# Reading a nanobody interface with a DUF4259 protein

The starting design is a 125-residue nanobody, modelled with its CDR2 and CDR3 loops against a DUF4259 domain-containing protein from Corynebacterium. The structures and binding effects described here all come from prediction, and none from laboratory measurement.

Target sequence: MGFWDVGPFDNSAALELVEDLRAGRFSLDVFRFRCAGSAAPDADDAAVVIALNALLTRPEERPAGIGEAELAEIDTAFNRSWLRKQAREILDAEHSSLYAHWEATGEAEEWVRATRGLTRILR

Starting nanobody: EVQLVESGGGLVEAGGSLRLSCVASGLTFSNYRMAWFRQVPGQEREFVSHISSSGGVTYYADSVKGRFTISRDNAKNAMYLQMNELKPDDTAVYYCAAGRRGFGPPPVVGSYDFWGQGTQVTVSS

Backbone model:
């Protein structure tokens, strides 16, 4: 099972992201290129977007081993704007695979509530 | 002080059923995902089942799928495990566990902050 609750790190994709960040193996440019390919983002890619938004907007809730150094190449104005836009689209019910996943479990309202604060613009 | 108290264990013949309960106090229960683990003396705790904080997502060890059903009642601060078609291999002490959202994956013991003292389930052949 890839998702076990509605929080940004309550899934396997987010935990893999955290491990890749700790090891210096994650590239947002590569990830963005993959998302821009012919395939629509799947639920795992959406989970990565949401986890990245959480890492940038809630520094006090970062997993152990994720500090400014691990996020340095991600934490730019351009990347924050892109990630926020992606998160808003993921929360839009029309074509988001992750939204459909949560609708199927009956958890969509709780998931939206847990996630919507991550889409706000930070000063 | 957080307390998790299991009940409903006992002796049952193979093929029988039991229903375990776990009642929580000292926490905001609806903020916690919950799990059942079991342990045979001399072995590590084995994951049995997990339920999300709202109850909408459940997860089972392969050895219990189709026989066990986890549920929760957030108004009563309680979690349950309905155990059907019990086998001698299900004999163990059963523990309830609670973890806040954002902690590690369900099968991992370290994912949970609070544990009950356990209730014995014994399945005779």
């Amino acid at each position: 099972m890839g998702f076990w609750d509605v929080g940004p790190f309550d899934n396997s994709a987010a935990l893999e992201l955290v491990e890749d960040l700790r090891a210096g193996r994650f590239s947002l440019d590569v990830f963005r290129f993959r998302c821009a390919g012919s395939a629509a983002p799947d639920a795992d890619d959406a989970a990565v977007v949401i986890a990245l938004n959480a890492l940038l907007t809630r520094p006090e809730e970062r997993p152990a081993g994720i500090g400014e150094a691990e996020l340095a190449e991600i934490d730019t104005a351009f990347n924050r704007s892109w990630l926020r836009k992606q998160a808003r689209e993921i929360l839009d019910a029309e074509h988001s695979s992750l939204y459909a996943h949560w609708e199927a479990t009956g958890e969509a309202e709780e998931w939206v509530r847990a996630t919507r604060g991550l889409t706000r613009i930070l000063r | 002080e957080v307390q998790l108290v299991e009940s409903g264990g006992g002796l049952v013949e193979a093929g029988g059923s039991l229903r375990l309960s776990c009642v929580a106090s000292g926490l905001t229960f609806s903020n916690y995902r919950m799990a059942w683990f079991r342990q045979v003396p001399g072995q590590e705790r084995e994951f049995v089942s997990h339920i999300s904080s709202s109850g909408g997502v459940t997860y089972y060890a392969d050895s219990v799928k189709g026989r066990f059903t986890i549920s929760r009642d957030n108004a009563k601060n309680a979690m349950y495990l309905q155990m059907n078609e019990l086998k001698p291999d299900d004999t163990a002490v059963y523990y309830c566990a609670a973890g806040r959202r954002g902690f590690g994956p369900p099968p991992v013991v370290g994912s949970y902050d609070f544990w009950g003292q356990g209730t014995q389930v014994t399945v005779s052949s």

Numbering runs sequentially along each chain, without an antibody scheme. The binder's R33, H50, V57, P105 and P106 surround W4 in the target's N-terminal loop. Binder S53 hydrogen-bonds to target D5, the G102 backbone to target D10, and S54 and G56 to E107 on a target helix. Each variant is made from the running best and compared with it.

## Around the target's N-terminal loop

Q: What happens with Y to R at binder position 59, in CDR2?

A: Predicted binding is about unchanged. Tyrosine rests on target M1, whereas arginine hydrogen-bonds to the target's F3 backbone, and binder H50 loses its bond to the W4 backbone. Gains and losses may cancel. The starting design remains the running best.

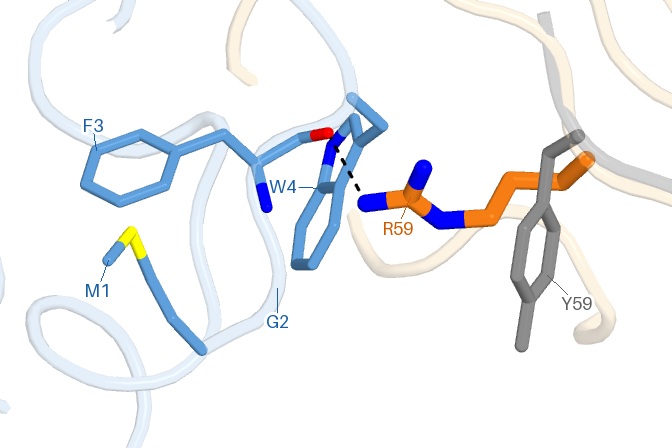
Y to R at position 59 beside target M1, G2, F3 and W4, with the old side chain gray, the new one orange and the target blue. Throughout, dashed lines are the polar contacts of just the one model drawn; the text follows the consensus of the predictions, so the two can differ.

Q: What about F to Q at position 103, in CDR3?

A: This swap is predicted to improve binding and is carried forward. Phenylalanine only grazes target W4 and D10, and glutamine only D10. Binder R101 gains a salt bridge to target D5, while R33 leaves W4. Any benefit seems indirect, perhaps because a polar group suits this lightly engaged position.

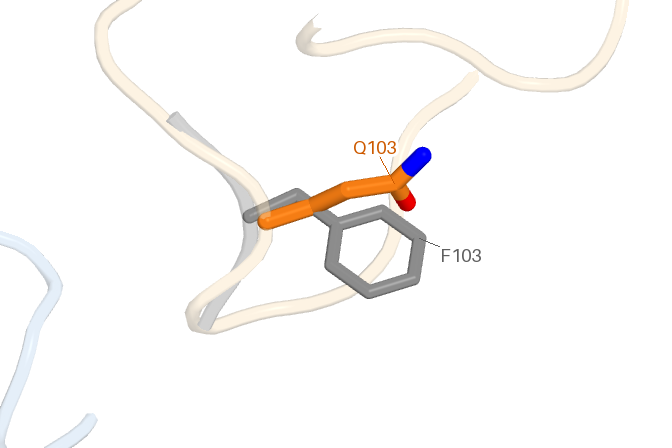
F to Q at position 103, with no target residue near enough to draw.

Q: Suppose we combine G to H at position 55, in CDR2, with P to L at position 105, in CDR3?

A: The pair is predicted to impair binding and is dropped. Position 55 skims target E107 either way. Leucine trades proline's packing against target W4 and L15 for a backbone bond to W4. The pose shifts, and binder S53 and S54 lose their bonds to target D5 and E107. Either swap could be responsible.

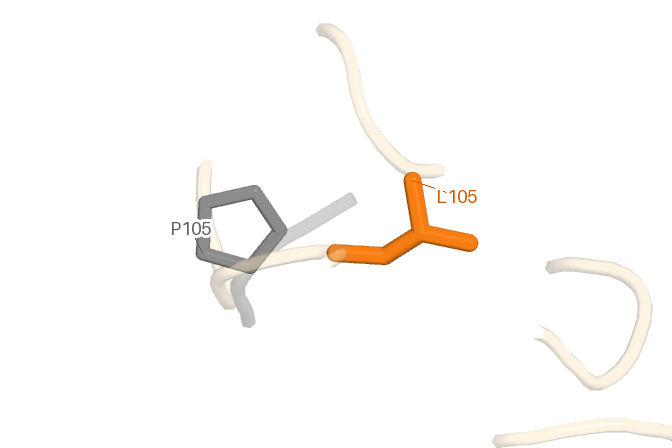
P to L at position 105, with the old binder laid onto the new pose and no target residue in range.

Q: How does P to D at position 107, in CDR3, fare?

A: Predicted binding stays about level, and the running best stands. Proline touches target M1, while aspartate finds no steady partner, suggesting that this contact matters little.

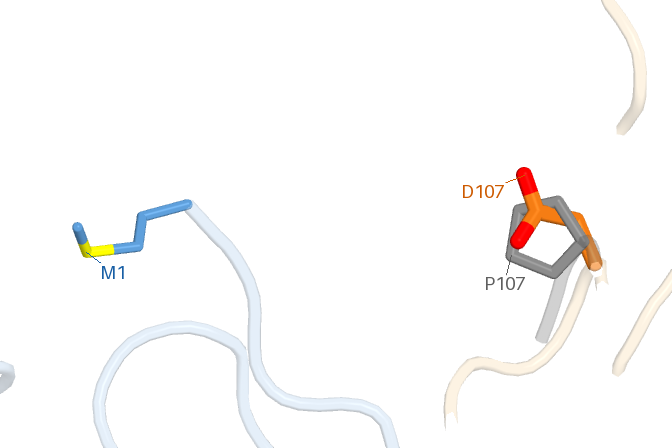
P to D at position 107 near target M1.

Q: And Y to H at position 59 with G to S at position 102, in CDR3?

A: Together they are predicted to impair binding severely and are dropped. In the running best, Y59 lies against target M1, F3 and W4, and the G102 backbone bonds to target D10. The variant has no reliable pose, so its contacts cannot explain the loss.

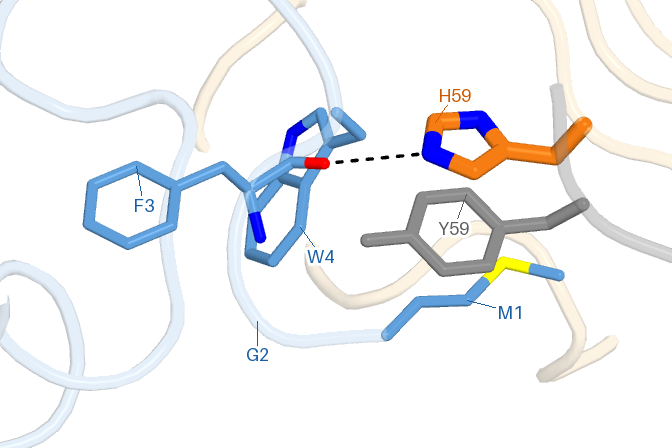
Y to H at position 59 beside target M1, G2, F3 and W4.

## The flanks of target W4

Q: What follows from V to L at position 57, in CDR2, with R to L at position 101, in CDR3?

A: The pair is predicted to improve binding, and both swaps join the running best. L57 keeps valine's contacts with target W4 and W102 and adds target F3 and T105. L101 gives up arginine's salt bridges to target D5 and E110 but packs against D5 and D10. Binder R33 returns to W4, although H50 loses its hydrogen bond there. Broader packing may outweigh the lost charge pairs, but neither swap can be credited alone.

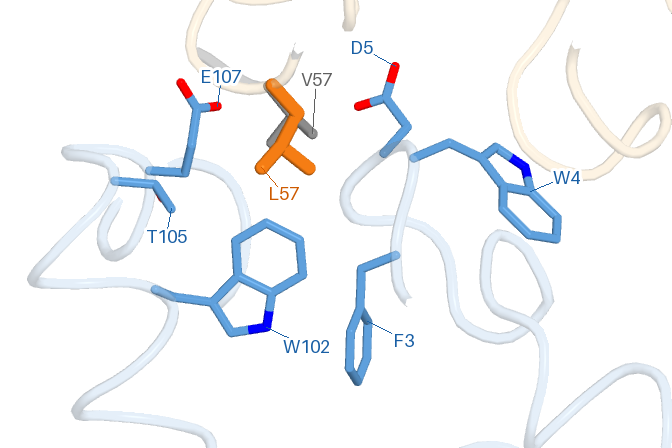
V to L at position 57 among target F3, W4, D5, W102, T105 and E107.

Q: What does L to P at position 101 do?

A: It is predicted to impair binding sharply, so leucine stays. Proline loses the packing on target D5 and merely brushes D10. Its short ring probably lacks the reach, and may also constrain the loop.

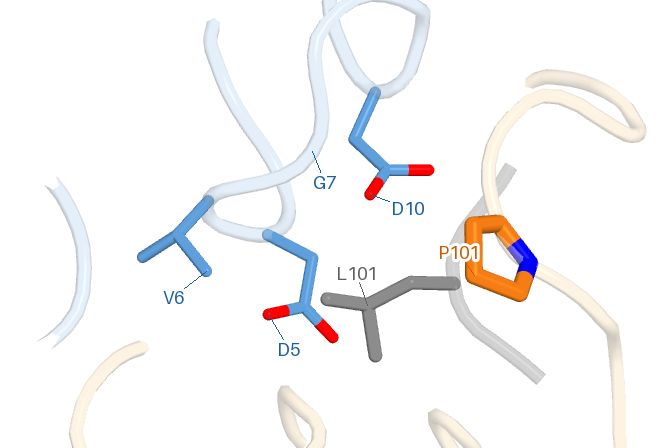
L to P at position 101 beside target D5, V6, G7 and D10.

Q: What of G to W at position 104, in CDR3?

A: This swap is predicted to impair binding greatly and is dropped. Glycine makes only faint contact with target W4, and tryptophan yields no dependable pose. The loop may need glycine's small size or backbone freedom.

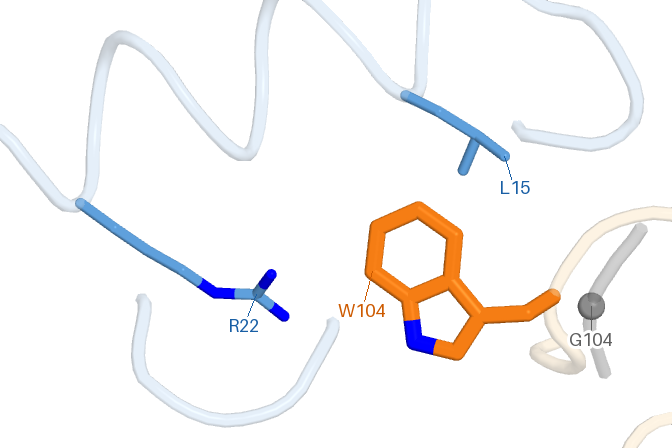
G to W at position 104 near target L15 and R22, with the variant laid onto the earlier pose.

Q: How about P to A at position 106, in CDR3?

A: Alanine is predicted to impair binding heavily, so proline stays. Proline lies against target W4, and without it the binder cannot be placed with confidence. The ring plausibly supplies both a packing surface and loop stiffness.

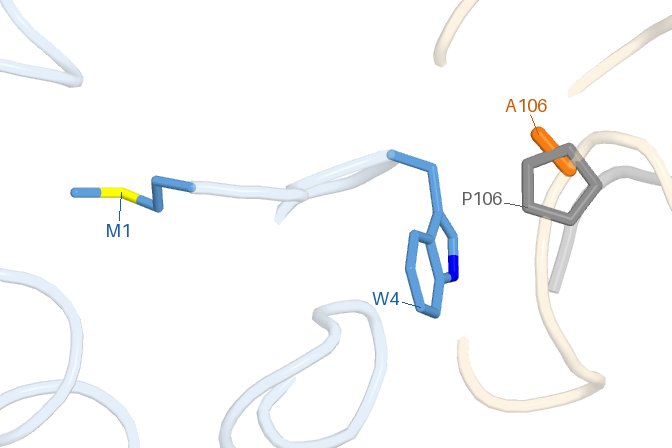
P to A at position 106 near target M1 and W4.

Q: Now take L to Y at position 101 with P to Y at position 105. What results?

A: The variant is predicted to impair binding severely and is discarded. Binder L101 normally meets target D5 and D10, and P105 meets W4 and L15. Two aromatic rings might crowd these sites, but no trustworthy pose emerges to confirm that.

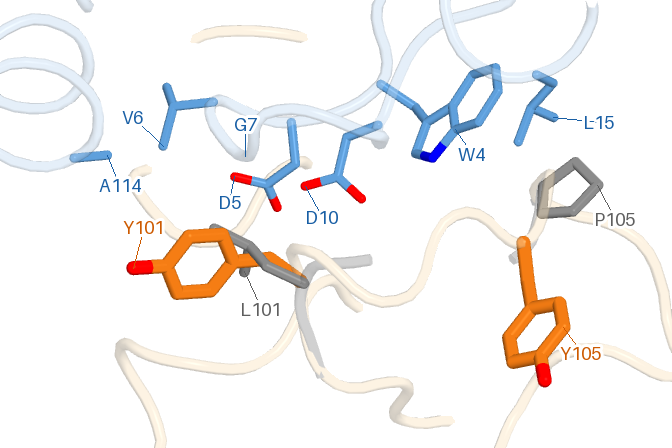
L to Y at position 101 and P to Y at position 105, with target W4, D5, D10, L15 and neighbors.

Q: What if L to Y at position 101 comes with G to S at position 104?

A: This combination is predicted to impair binding and is dropped. Tyrosine leaves target D5 and D10 for E61, while serine skims W4 and L15. Binder R33 moves from W4 into salt bridges with both target aspartates, and G56 loses its bond to target E107. The new charge pairs apparently do not compensate.

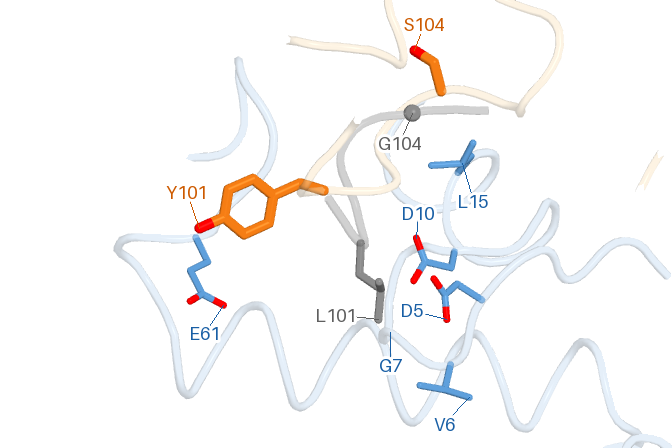
L to Y at position 101 and G to S at position 104, with target D5, D10, L15, E61 and neighbors.

Q: And H to W at position 50, in CDR2, with L to H at position 101?

A: These swaps are predicted to impair binding greatly, and neither is kept. They replace one residue touching target W4 and another touching D5 and D10. With the new pose uncertain, the cause remains open.

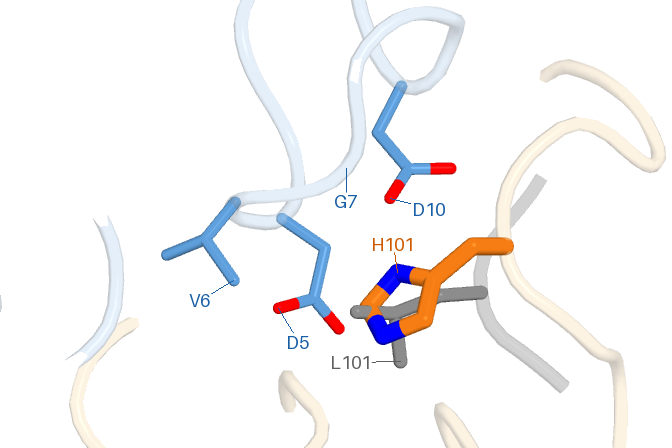
L to H at position 101 beside target D5, V6, G7 and D10.

## The target's helices and adjoining loop

Q: What comes of L to T at position 57?

A: Threonine is predicted to improve binding greatly and enters the running best. It gives up leucine's contacts with target F3, W102 and T105, keeps W4, and hydrogen-bonds to target E107. Binder S54 also settles against target E110. Threonine offers a methyl group and a hydroxyl, which seem to suit a spot between an aromatic ring and a carboxylate.

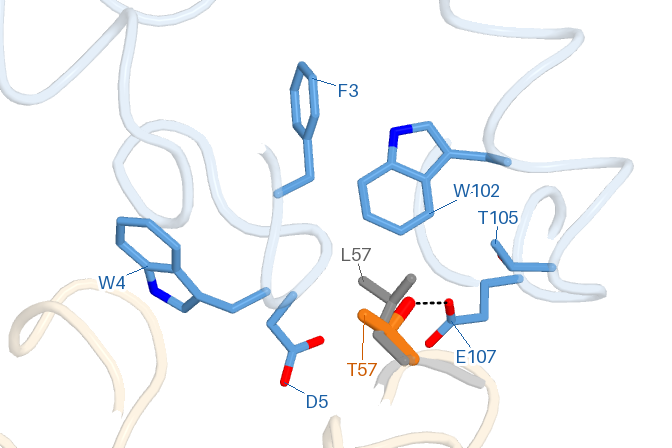
L to T at position 57 among target F3, W4, D5, W102, T105 and E107.

Q: What about P to R at position 105?

A: Arginine is predicted to impair binding sharply and is dropped. It makes a backbone bond to target W4 but loses proline's packing on W4 and L15, and binder R33 also leaves W4. Although P106 picks up target L15, a flexible, charged chain seems a poor substitute in this nonpolar spot.

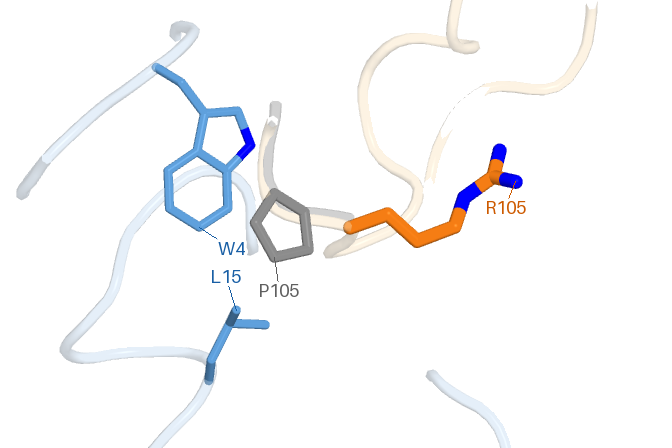
P to R at position 105 beside target W4 and L15.

Q: How does T to I at position 57 compare?

A: It is predicted to impair binding strongly, so threonine stays. Isoleucine touches target W4 and W102, but both position 57 and binder S52 lose hydrogen bonds to target E107. Since isoleucine branches as threonine does, the hydroxyl looks more important than the shape.

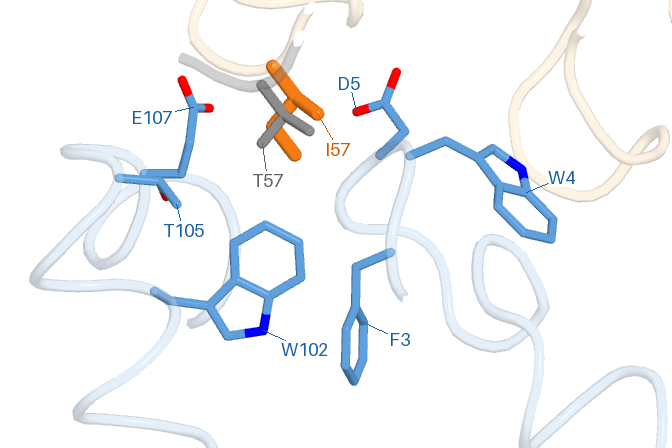
T to I at position 57 among target F3, W4, D5, W102, T105 and E107.

Q: Consider G to L at position 55 with G to F at position 102. What happens?

A: The pair is predicted to impair binding severely and is dropped. Binder G55 grazes target E107, and G102 bonds to target D10 through its backbone. Bulk could disturb either loop, but the model offers no credible pose to show which.

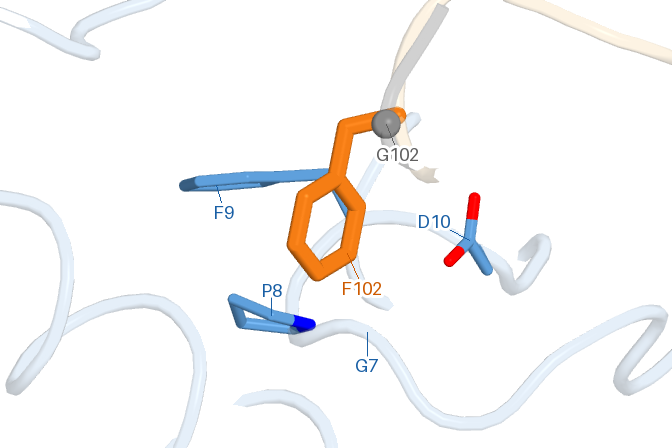
G to F at position 102 near target G7, P8, F9 and D10, with the variant laid onto the earlier pose.

Q: What does P to E at position 106 bring?

A: Glutamate is predicted to impair binding and is not kept. It retains target W4 but loses M1, and the neighboring binder P105 comes off W4 and L15, despite new backbone bonds elsewhere. This again suggests that proline helps shape the loop.

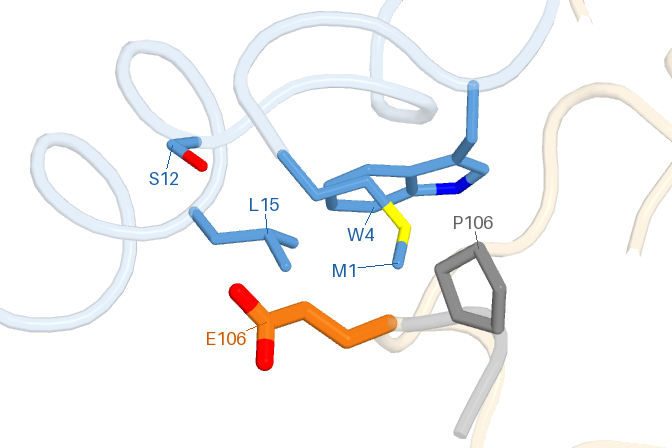
P to E at position 106 near target M1, W4, S12 and L15, with the old binder laid onto the new pose.

Q: And L to F at position 101 with P to V at position 106?

A: Together they are predicted to impair binding greatly and are dropped. Phenylalanine keeps target D5 and V6 but loses D10, valine keeps W4 but loses M1, and binder P105 slips off W4. Nonpolar character alone appears insufficient, though the two effects cannot be separated.

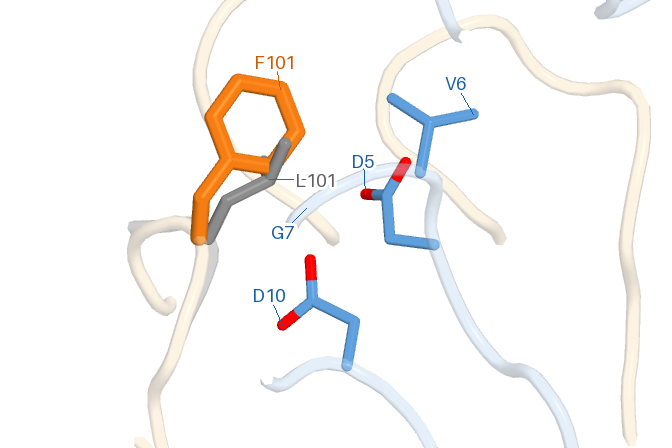
L to F at position 101 beside target D5, V6, G7 and D10.

## The whole interface

The overall best carries three swaps from the start: V to T at position 57, R to L at position 101 and F to Q at position 103. It is predicted to improve binding greatly over the starting design, and its interface is modelled with confidence.

Final nanobody: EVQLVESGGGLVEAGGSLRLSCVASGLTFSNYRMAWFRQVPGQEREFVSHISSSGGTTYYADSVKGRFTISRDNAKNAMYLQMNELKPDDTAVYYCAAGRLGQGPPPVVGSYDFWGQGTQVTVSS

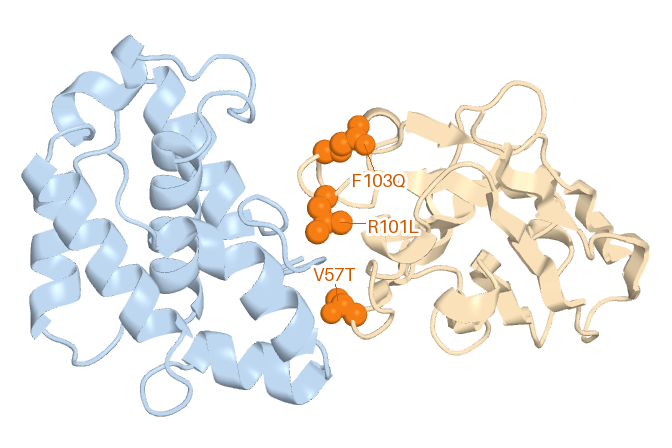
The final complex, with the target pale blue, the binder pale orange and the changed side chains as orange spheres.

The predictions favor a binder that surrounds target W4 and meets the nearby acidic residues with hydrogen bonds. Binder R33, H50, T57, Y59, P105 and P106 enclose that tryptophan. In CDR2, small hydroxyl-bearing side chains at 52, 53, 54 and 57 engage target D5 and E107. In CDR3, the predictions favor leucine at 101, glutamine over phenylalanine at 103, and glycines at 102 and 104, whose backbones bond to target D10 and W4.

Binder positions 59 and 107 each tolerate the one charged swap tested alone. The predictions disfavor a purely nonpolar side chain at 57, proline at 101, tryptophan at 104, and replacing the prolines at 105 and 106. Aromatic residues at 101 and larger residues at 55 or 102 also fare poorly, though they are tested only alongside other swaps.